Client: The target is a BLUF domain-containing protein from Aurantimonadaceae: MLIRLTYASQIAADRDRSDIEAIVEQSRPANQRRGITGVLAFHDGRIMQILEGPEREVLALYERIRMDDRHHGVVELQRETIDVVQFERWGMTSRPLADVLLMVDGY

The starting nanobody is: QVQLVESGGGLVQSGDSLRLSCTASGRTISELSMGWYRQAPGKRRELVADIERSGRIIYADSVKGRFTISRDNTKDTVYLQMNSLKPEDTAVYYCNAIIFDEYKIYWGKGTQVTVSS

Co-folded model of the target and the binder:
């Protein structure tokens, strides 16, 4: 069963955009092996990420994300069952947050 | 709550300029991330320009060098200066704002821009 999960958070005070870029790149091989794709946007110190993939793998990843101290204030915005993924790769976008929000059903 | 009112749309010829304005009420725009999107008939709403609270600006590739976004925090207004307009720029132009604590997009009603050849 495939799901899409969207969350938002705030970057920790001692971290910046380059730290987030490094995490996204470091996690790419493992996430691709697990069938997890998605996009991360970073805007004004805020993170928004859309995760797609097998439910068990996505939820396990999300739990690790919630426990990560490089950000705080993690809020799950949406979780839904999907038939097909929208994102074919795992990555980071320079698109503004509004553009990412328009990709999510119910916005 | 935020209310957004756009103005400045109209019918122009290819090569002309227009300036769109978007005035916000309910919040000061210094607290907001604001932008311009456009929607042509039968197409999805697409990014034109965005200006972050920090002043960082993002443009769609199709408008770089022709369009300029700016903000005037004293008037709670965001502007889109559109130069060298082309027929493919024809669309309804929407102003938006995001309040991050709400994770919600607020939209204006839109203003029509029509560029004839």
């Amino acid at each position: 069963m495939l799901i899409r999960l969207t969350y938002a958070s705030q970057i920790a005070a001692d971290r910046d955009r380059s730290d987030i870029e490094a995490i996204v790149e470091q996690s790419r091989p493992a996430n691709q092996r697990r069938g997890i794709t998605g996009v991360l946007a970073f805007h004004d110190g805020r993170i928004m990420q859309i995760l797609e993939g097998p439910e068990r793998e996505v939820l396990a990843l999300y739990e690790r994300i919630r426990m990560d101290d490089r950000h705080h204030g993690v809020v799950e915005l949406q979780r839904e069952t999907i038939d097909v993924v929208q994102f074919e790769r795992w990555g980071m976008t320079s698109r503004p947050l509004a553009d990412v929000l328009l990709m999510v059903d119910g916005y | 709550q935020v209310q957004l009112v756009e103005s400045g749309g109209g019918l122009v010829q290819s090569g002309d300029s227009l300036r769109l304005s978007c005035t916000a009420s309910g919040r000061t725009i210094s607290e907001l991330s604001m932008g311009w999107y456009r929607q042509a008939p039968g197409k999805r709403r697409e990014l034109v320009a965005d200006i972050e609270r920090s002043g960082r600006i993002i443009y769609a590739d199709s408008v770089k060098g022709r369009f300029t976004i700016s903000r005037d925090n004293t008037k709670d207004t965001v502007y889109l200066q559109m130069n060298s307009l082309k027929p493919e720029d024809t669309a309804v132009y929407y102003c938006n704002a995001i309040i991050f604590d709400e994770y919600k997009i607020y939209w204006g009603k839109g203003t029509q821009v029509t560029v004839s050849s």

Consultant: All structures and binding outcomes here are computed predictions, and none comes from an assay.

Client: Numbering sequentially along each chain, the binder's Y103 in CDR3 packs against the target's A8 and makes a backbone hydrogen bond to its Y107. Does Y103N make a better binder?

Consultant: No, it is predicted to be worse, and the mutant has no reliable pose. Asparagine is probably too small and polar to replace the ring's packing.

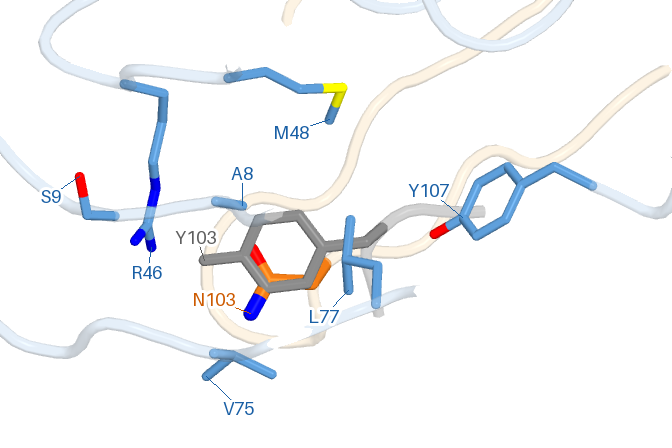
Y103N near the target's A8 and Y107, with the old side chain gray, the new one orange and target residues blue. Here and below, any dashes link polar atoms that lie close in one sampled model; the text follows the consensus of the predictions, so the two can differ.

Client: The binder's R53 in CDR2 holds the target's D44 by a salt bridge and a backbone hydrogen bond. Which binds more strongly, R53Y or the baseline?

Consultant: Neither; the predictions look equivalent. Tyrosine keeps the backbone bond and rests against D44, while the binder's S54 adds a hydrogen bond there. These may offset the lost salt bridge.

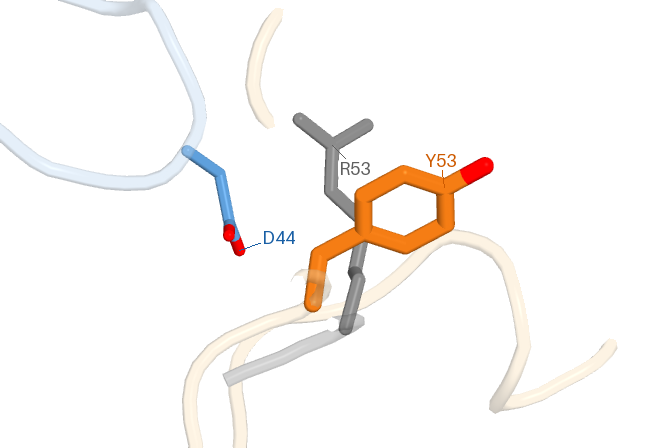
R53Y beside the target's D44.

Client: The binder's D50 touches the target's P96, its E52 packs against and hydrogen-bonds to the target's H43, and its Y103 meets the target's A8 and Y107. How does D50T+E52T+Y103W affect the favourability of binding?

Consultant: It goes down sharply in the prediction, with no dependable pose. Two acids disappear and a ring grows at once, so I cannot single out a cause.

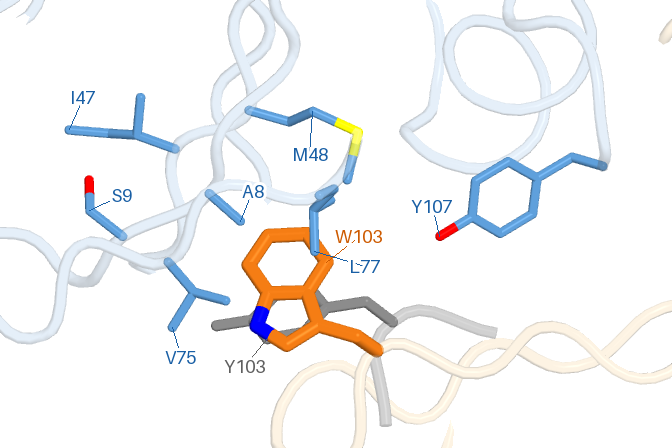
Y103W near the target's A8 and Y107, with the mutant laid onto the earlier design's pose.

Client: What affinity change is expected from Y103L, again replacing the tyrosine that meets the target's A8 and Y107?

Consultant: None to speak of. Leucine lies against the target's L77 instead. The binder's E52 gains a salt bridge to the target's R17, while its L47, D50 and I58 lose the target's P96. A sizeable hydrophobic side chain seems able to stand in for the ring.

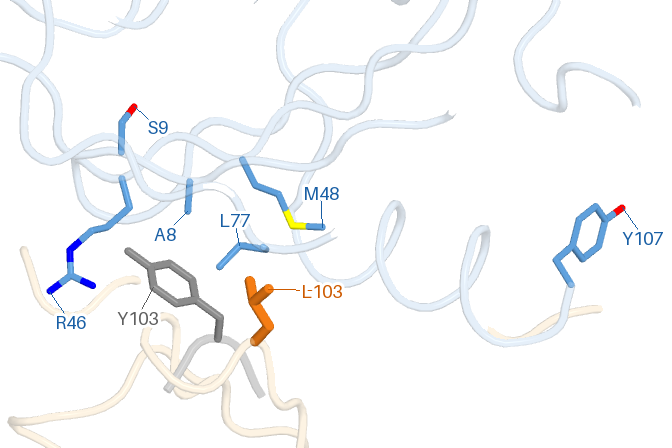
Y103L among the target's A8, L77 and Y107.

Client: The binder's I105 in CDR3 sits against A98, L101 and L102 on a target helix. Is I105F better, worse or a tie?

Consultant: Worse, by prediction, and its placement is uncertain. The rigid ring may be too bulky for a spot that accommodates an aliphatic chain.

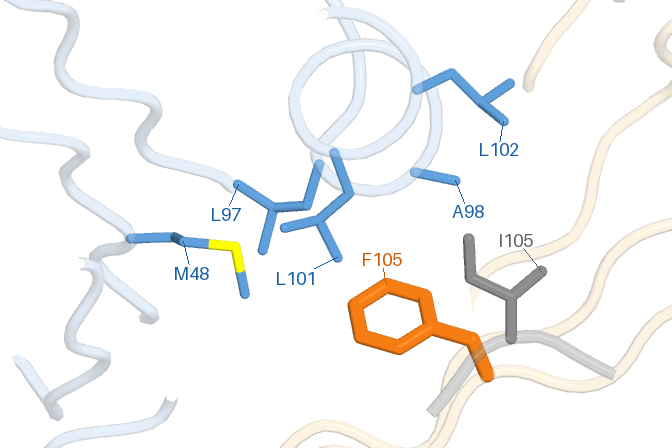
I105F by the target's A98, L101 and L102.

Client: The binder's E52 hydrogen-bonds to the target's H43 but also lies near the like charge of its D44. Does E52H improve binding?

Consultant: No, predicted binding is far weaker, and no convincing pose emerges. Glutamate's pairing with H43 may be worth more than any repulsion from D44 costs.

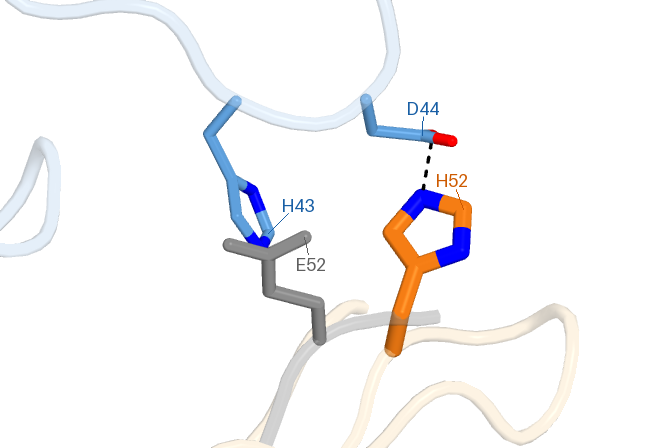
E52H next to the target's H43 and D44.

Client: How does R53K rank against the baseline, where the binder's arginine forms a salt bridge and a backbone bond with the target's D44?

Consultant: They look equivalent in the predictions. Lysine keeps only the backbone bond, and the binder's S54 again adds a hydrogen bond to D44. As with tyrosine, the salt bridge appears dispensable.

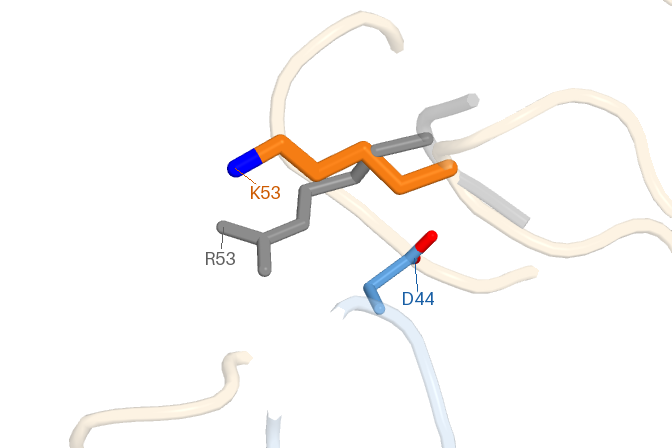
R53K beside the target's D44.

Client: E52N puts an amide in place of the binder's glutamate at the target's H43. What happens to the favourability of binding?

Consultant: It is predicted to fall, and the pose is unresolved. Asparagine can hydrogen-bond but is shorter and neutral. Together with histidine, this suggests that glutamate's reach, charge or both matter.

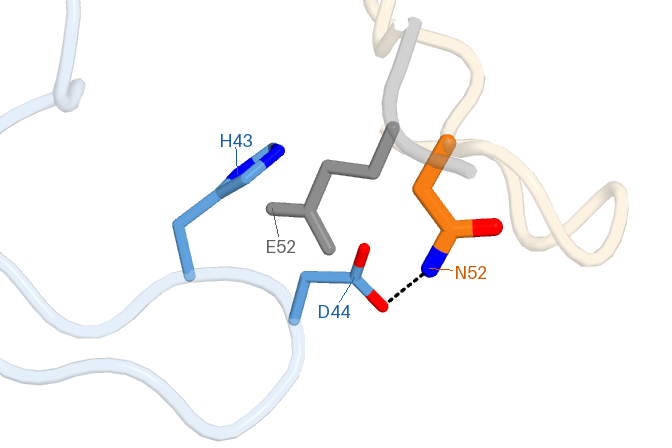
E52N next to the target's H43 and D44.

Client: The binder's I98 in CDR3 packs against the target's L97, A98 and L101. What is the expected affinity change for I98T?

Consultant: Essentially none. Threonine only grazes the target's R46 and L97, and the binder's S33 moves its hydrogen bond from the target's H43 to D44. The contacts don't explain why the lost packing costs so little.

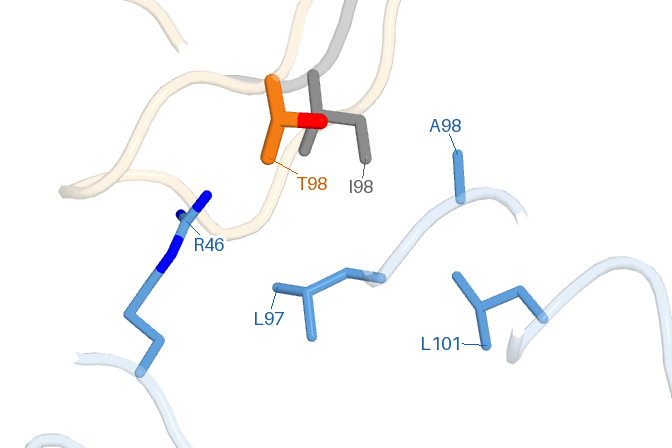
I98T near the target's R46, L97, A98 and L101.

Client: The binder's D50, E52 and D101 meet the target's P96, H43 and R46 respectively, the last through a salt bridge. Is D50W+E52I+D101E better, worse or a tie?

Consultant: Far worse, as predicted, with no trustworthy pose. Losing E52 is unfavourable in the single swaps, but the other changes could contribute too.

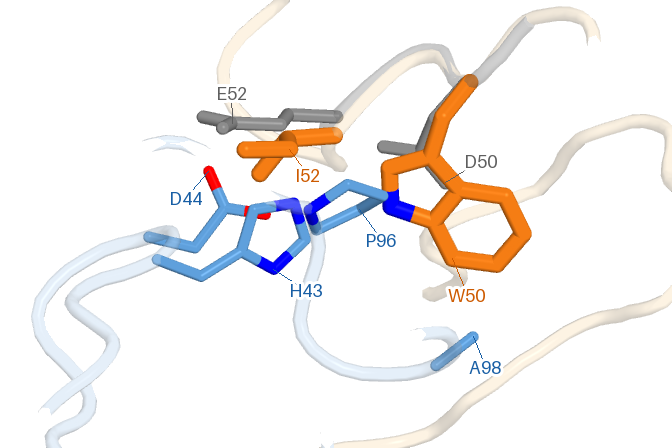
E52I and D50W near the target's H43, D44, P96 and A98, with the mutant laid onto the earlier design's pose.

Client: Does Y103T, replacing the binder's ring at the target's A8 and Y107, make a better binder?

Consultant: No, a worse one in the prediction, and it finds no settled pose. Like asparagine, threonine probably offers too little hydrophobic bulk, which leucine can supply.

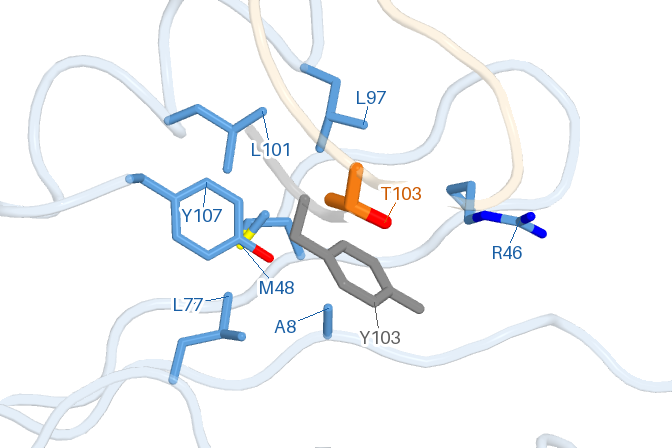
Y103T among the target's A8, L77 and Y107.

Client: In the binder's CDR3, F100 packs against the target's H43, D44, R46 and L97, E102 has no steady contact, and Y103 meets the target's A8 and Y107. Which binds more strongly, F100M+E102L+Y103L or the baseline?

Consultant: The mutant is predicted to, so it becomes the baseline. M100 keeps the target's H43, R46 and L97, the binder's L103 leans on R46, and its L102 still has no steady partner. Flexible methionine may settle more easily here, but no swap can take the credit alone, and Y103L by itself is a tie.

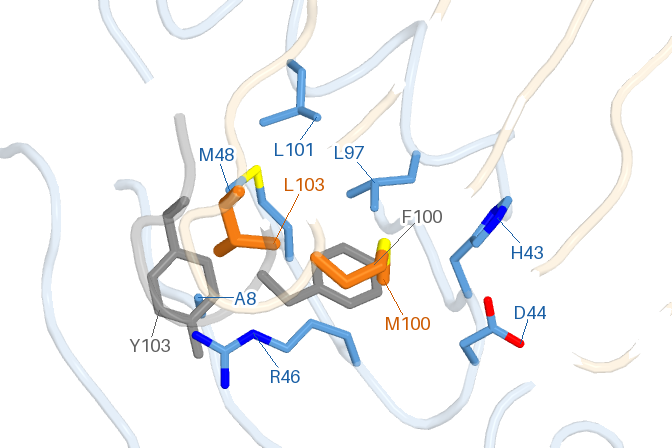
Y103L and F100M near the target's H43, D44, R46 and L97.

Client: The binder's S33 in CDR1 now packs against the target's H43 and hydrogen-bonds to it. How does S33E affect the favourability of binding?

Consultant: It goes down in the prediction. Glutamate only brushes the target's H43, P96 and L97, and the binder's R53 and S54 lose their backbone bonds to the target's D44. The longer, charged chain probably pushes CDR2 out of position.

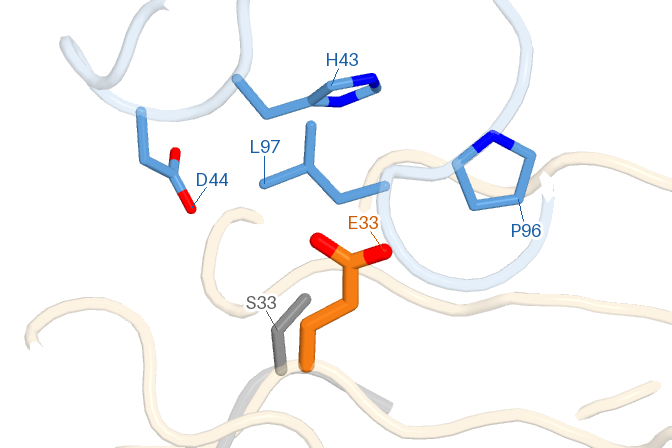
S33E near the target's H43, D44, P96 and L97.

Client: The binder's L103 rests on the target's R46. What affinity change is expected for L103F?

Consultant: None of note, so leucine stays. Phenylalanine reaches the target's A8, R46, M48 and L97, and the binder's D101 forms a salt bridge with R46. Once this side chain is large enough, broader contact seems to add little.

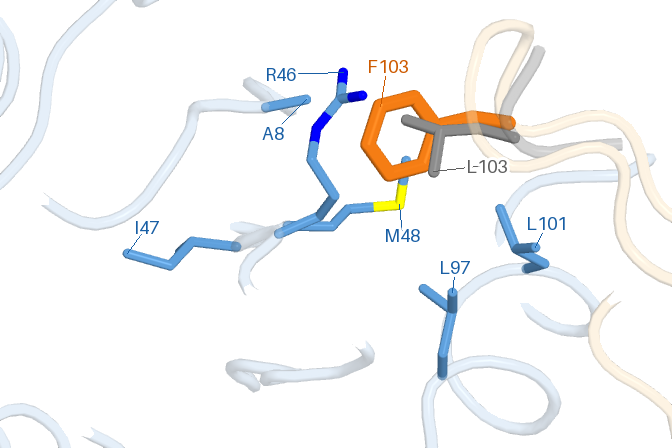
L103F among the target's A8, R46, M48 and L97.

Client: And L103V, at that same contact with the target's R46: better, worse or a tie?

Consultant: Worse, according to the prediction. Valine still touches R46, but the binder's Y37 loses a hydrogen bond to the target's D99, and its I98 loses the target's L101. Hydrophobicity alone seems insufficient; a short side chain may let the surrounding packing slip.

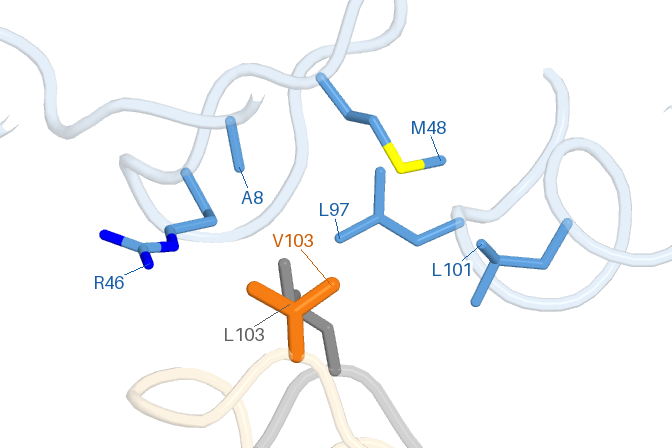
L103V near the target's R46, M48 and L101.

Client: The binder's I105 now touches the target's A98 and L101. Does I105L make a better binder?

Consultant: Yes, it is predicted to, and it joins the baseline. Leucine keeps both contacts and recovers the target's L102, although the binder's R44 comes near the like charge of the target's R95. Branching farther from the backbone probably fits this helix face without phenylalanine's bulk.

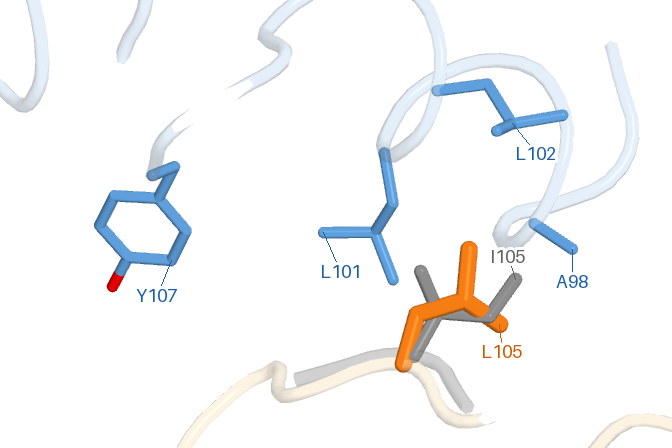
I105L against the target's A98, L101 and L102.

Client: In this baseline, the binder's D50 in CDR2 hydrogen-bonds to the target's H43. How does D50W rank against it?

Consultant: The baseline is predicted to bind far more strongly. Tryptophan lies on the target's P96 and A98, but the bond from position 50 to H43 is gone, and the binder's E52 loses its salt bridge to the target's R17. The large ring likely disrupts this polar cluster, and it could also account for the drop with D50W+E52I+D101E.

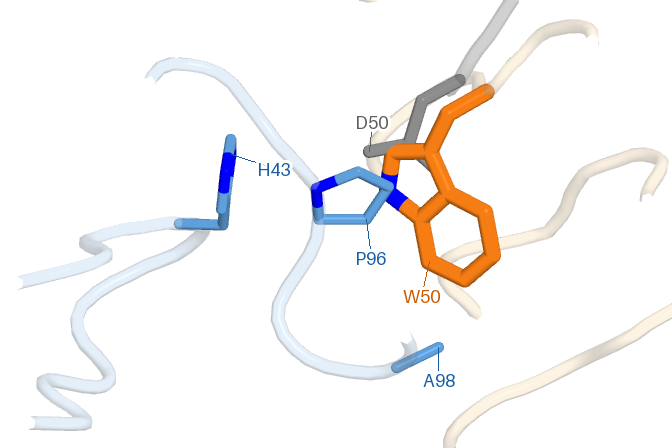
D50W near the target's H43, P96 and A98.

Client: The binder's I58 in CDR2 has no steady target contact in this baseline. How does I58N affect the favourability of binding?

Consultant: It goes up in the prediction, so the swap is kept. Asparagine has no steady contact either. The binder's M100 gains packing against the target's D44 and a backbone bond to its R46, while the binder's S33 and D50 each lose an interaction with the target's H43. Any effect seems indirect, and the contacts don't clearly explain it.

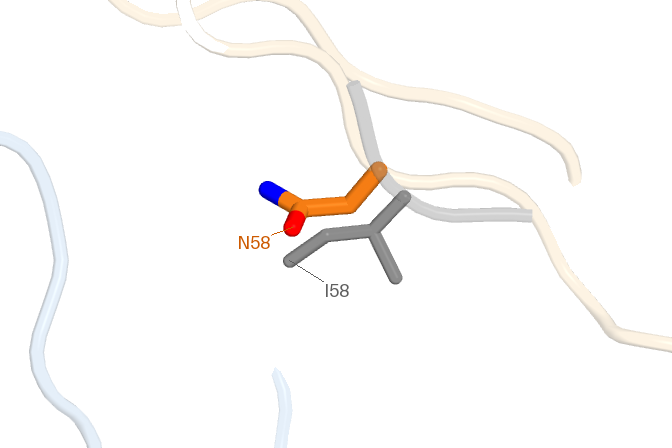
I58N, with no target residue close enough to be drawn.

Client: Which design is best overall?

Consultant: The one carrying I58N+F100M+E102L+Y103L+I105L. It is predicted to bind far better than the start, with moderate confidence in the modelled interface.

Its sequence is: QVQLVESGGGLVQSGDSLRLSCTASGRTISELSMGWYRQAPGKRRELVADIERSGRINYADSVKGRFTISRDNTKDTVYLQMNSLKPEDTAVYYCNAIIMDLLKLYWGKGTQVTVSS

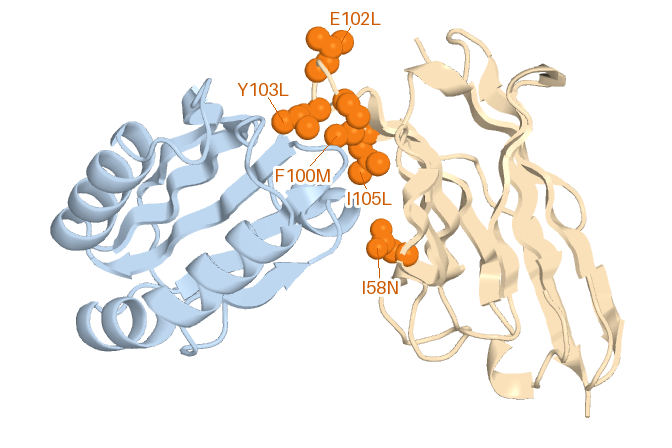
The final complex, with the target pale blue, the binder pale orange and the side chains that differ from the start as orange spheres.

Client: What does this target want from a binder?

Consultant: The predictions favor hydrophobic cover for the target helix spanning L97 to L102. The binder supplies it through I98 and L105 in CDR3 and Y37 and W107 in the framework. Leucine does best at 105, while 98 tolerates threonine. Near the target's R46, binder position 103 suits leucine or a ring such as phenylalanine. M100 spans the target's H43, D44, R46 and L97, though its own benefit is never isolated.

Around the target's H43, D44 and R17, the predictions favor keeping the binder's small S33 and acidic D50 and E52. Binder positions 53 and 54 hold D44 through backbone bonds, which seems to leave the side chain at 53 fairly free. Away from the contacts, asparagine is favored over isoleucine at 58.

The predictions argue against replacing the binder's E52, and against glutamate at 33, tryptophan at 50, short side chains at 103 and phenylalanine at 105.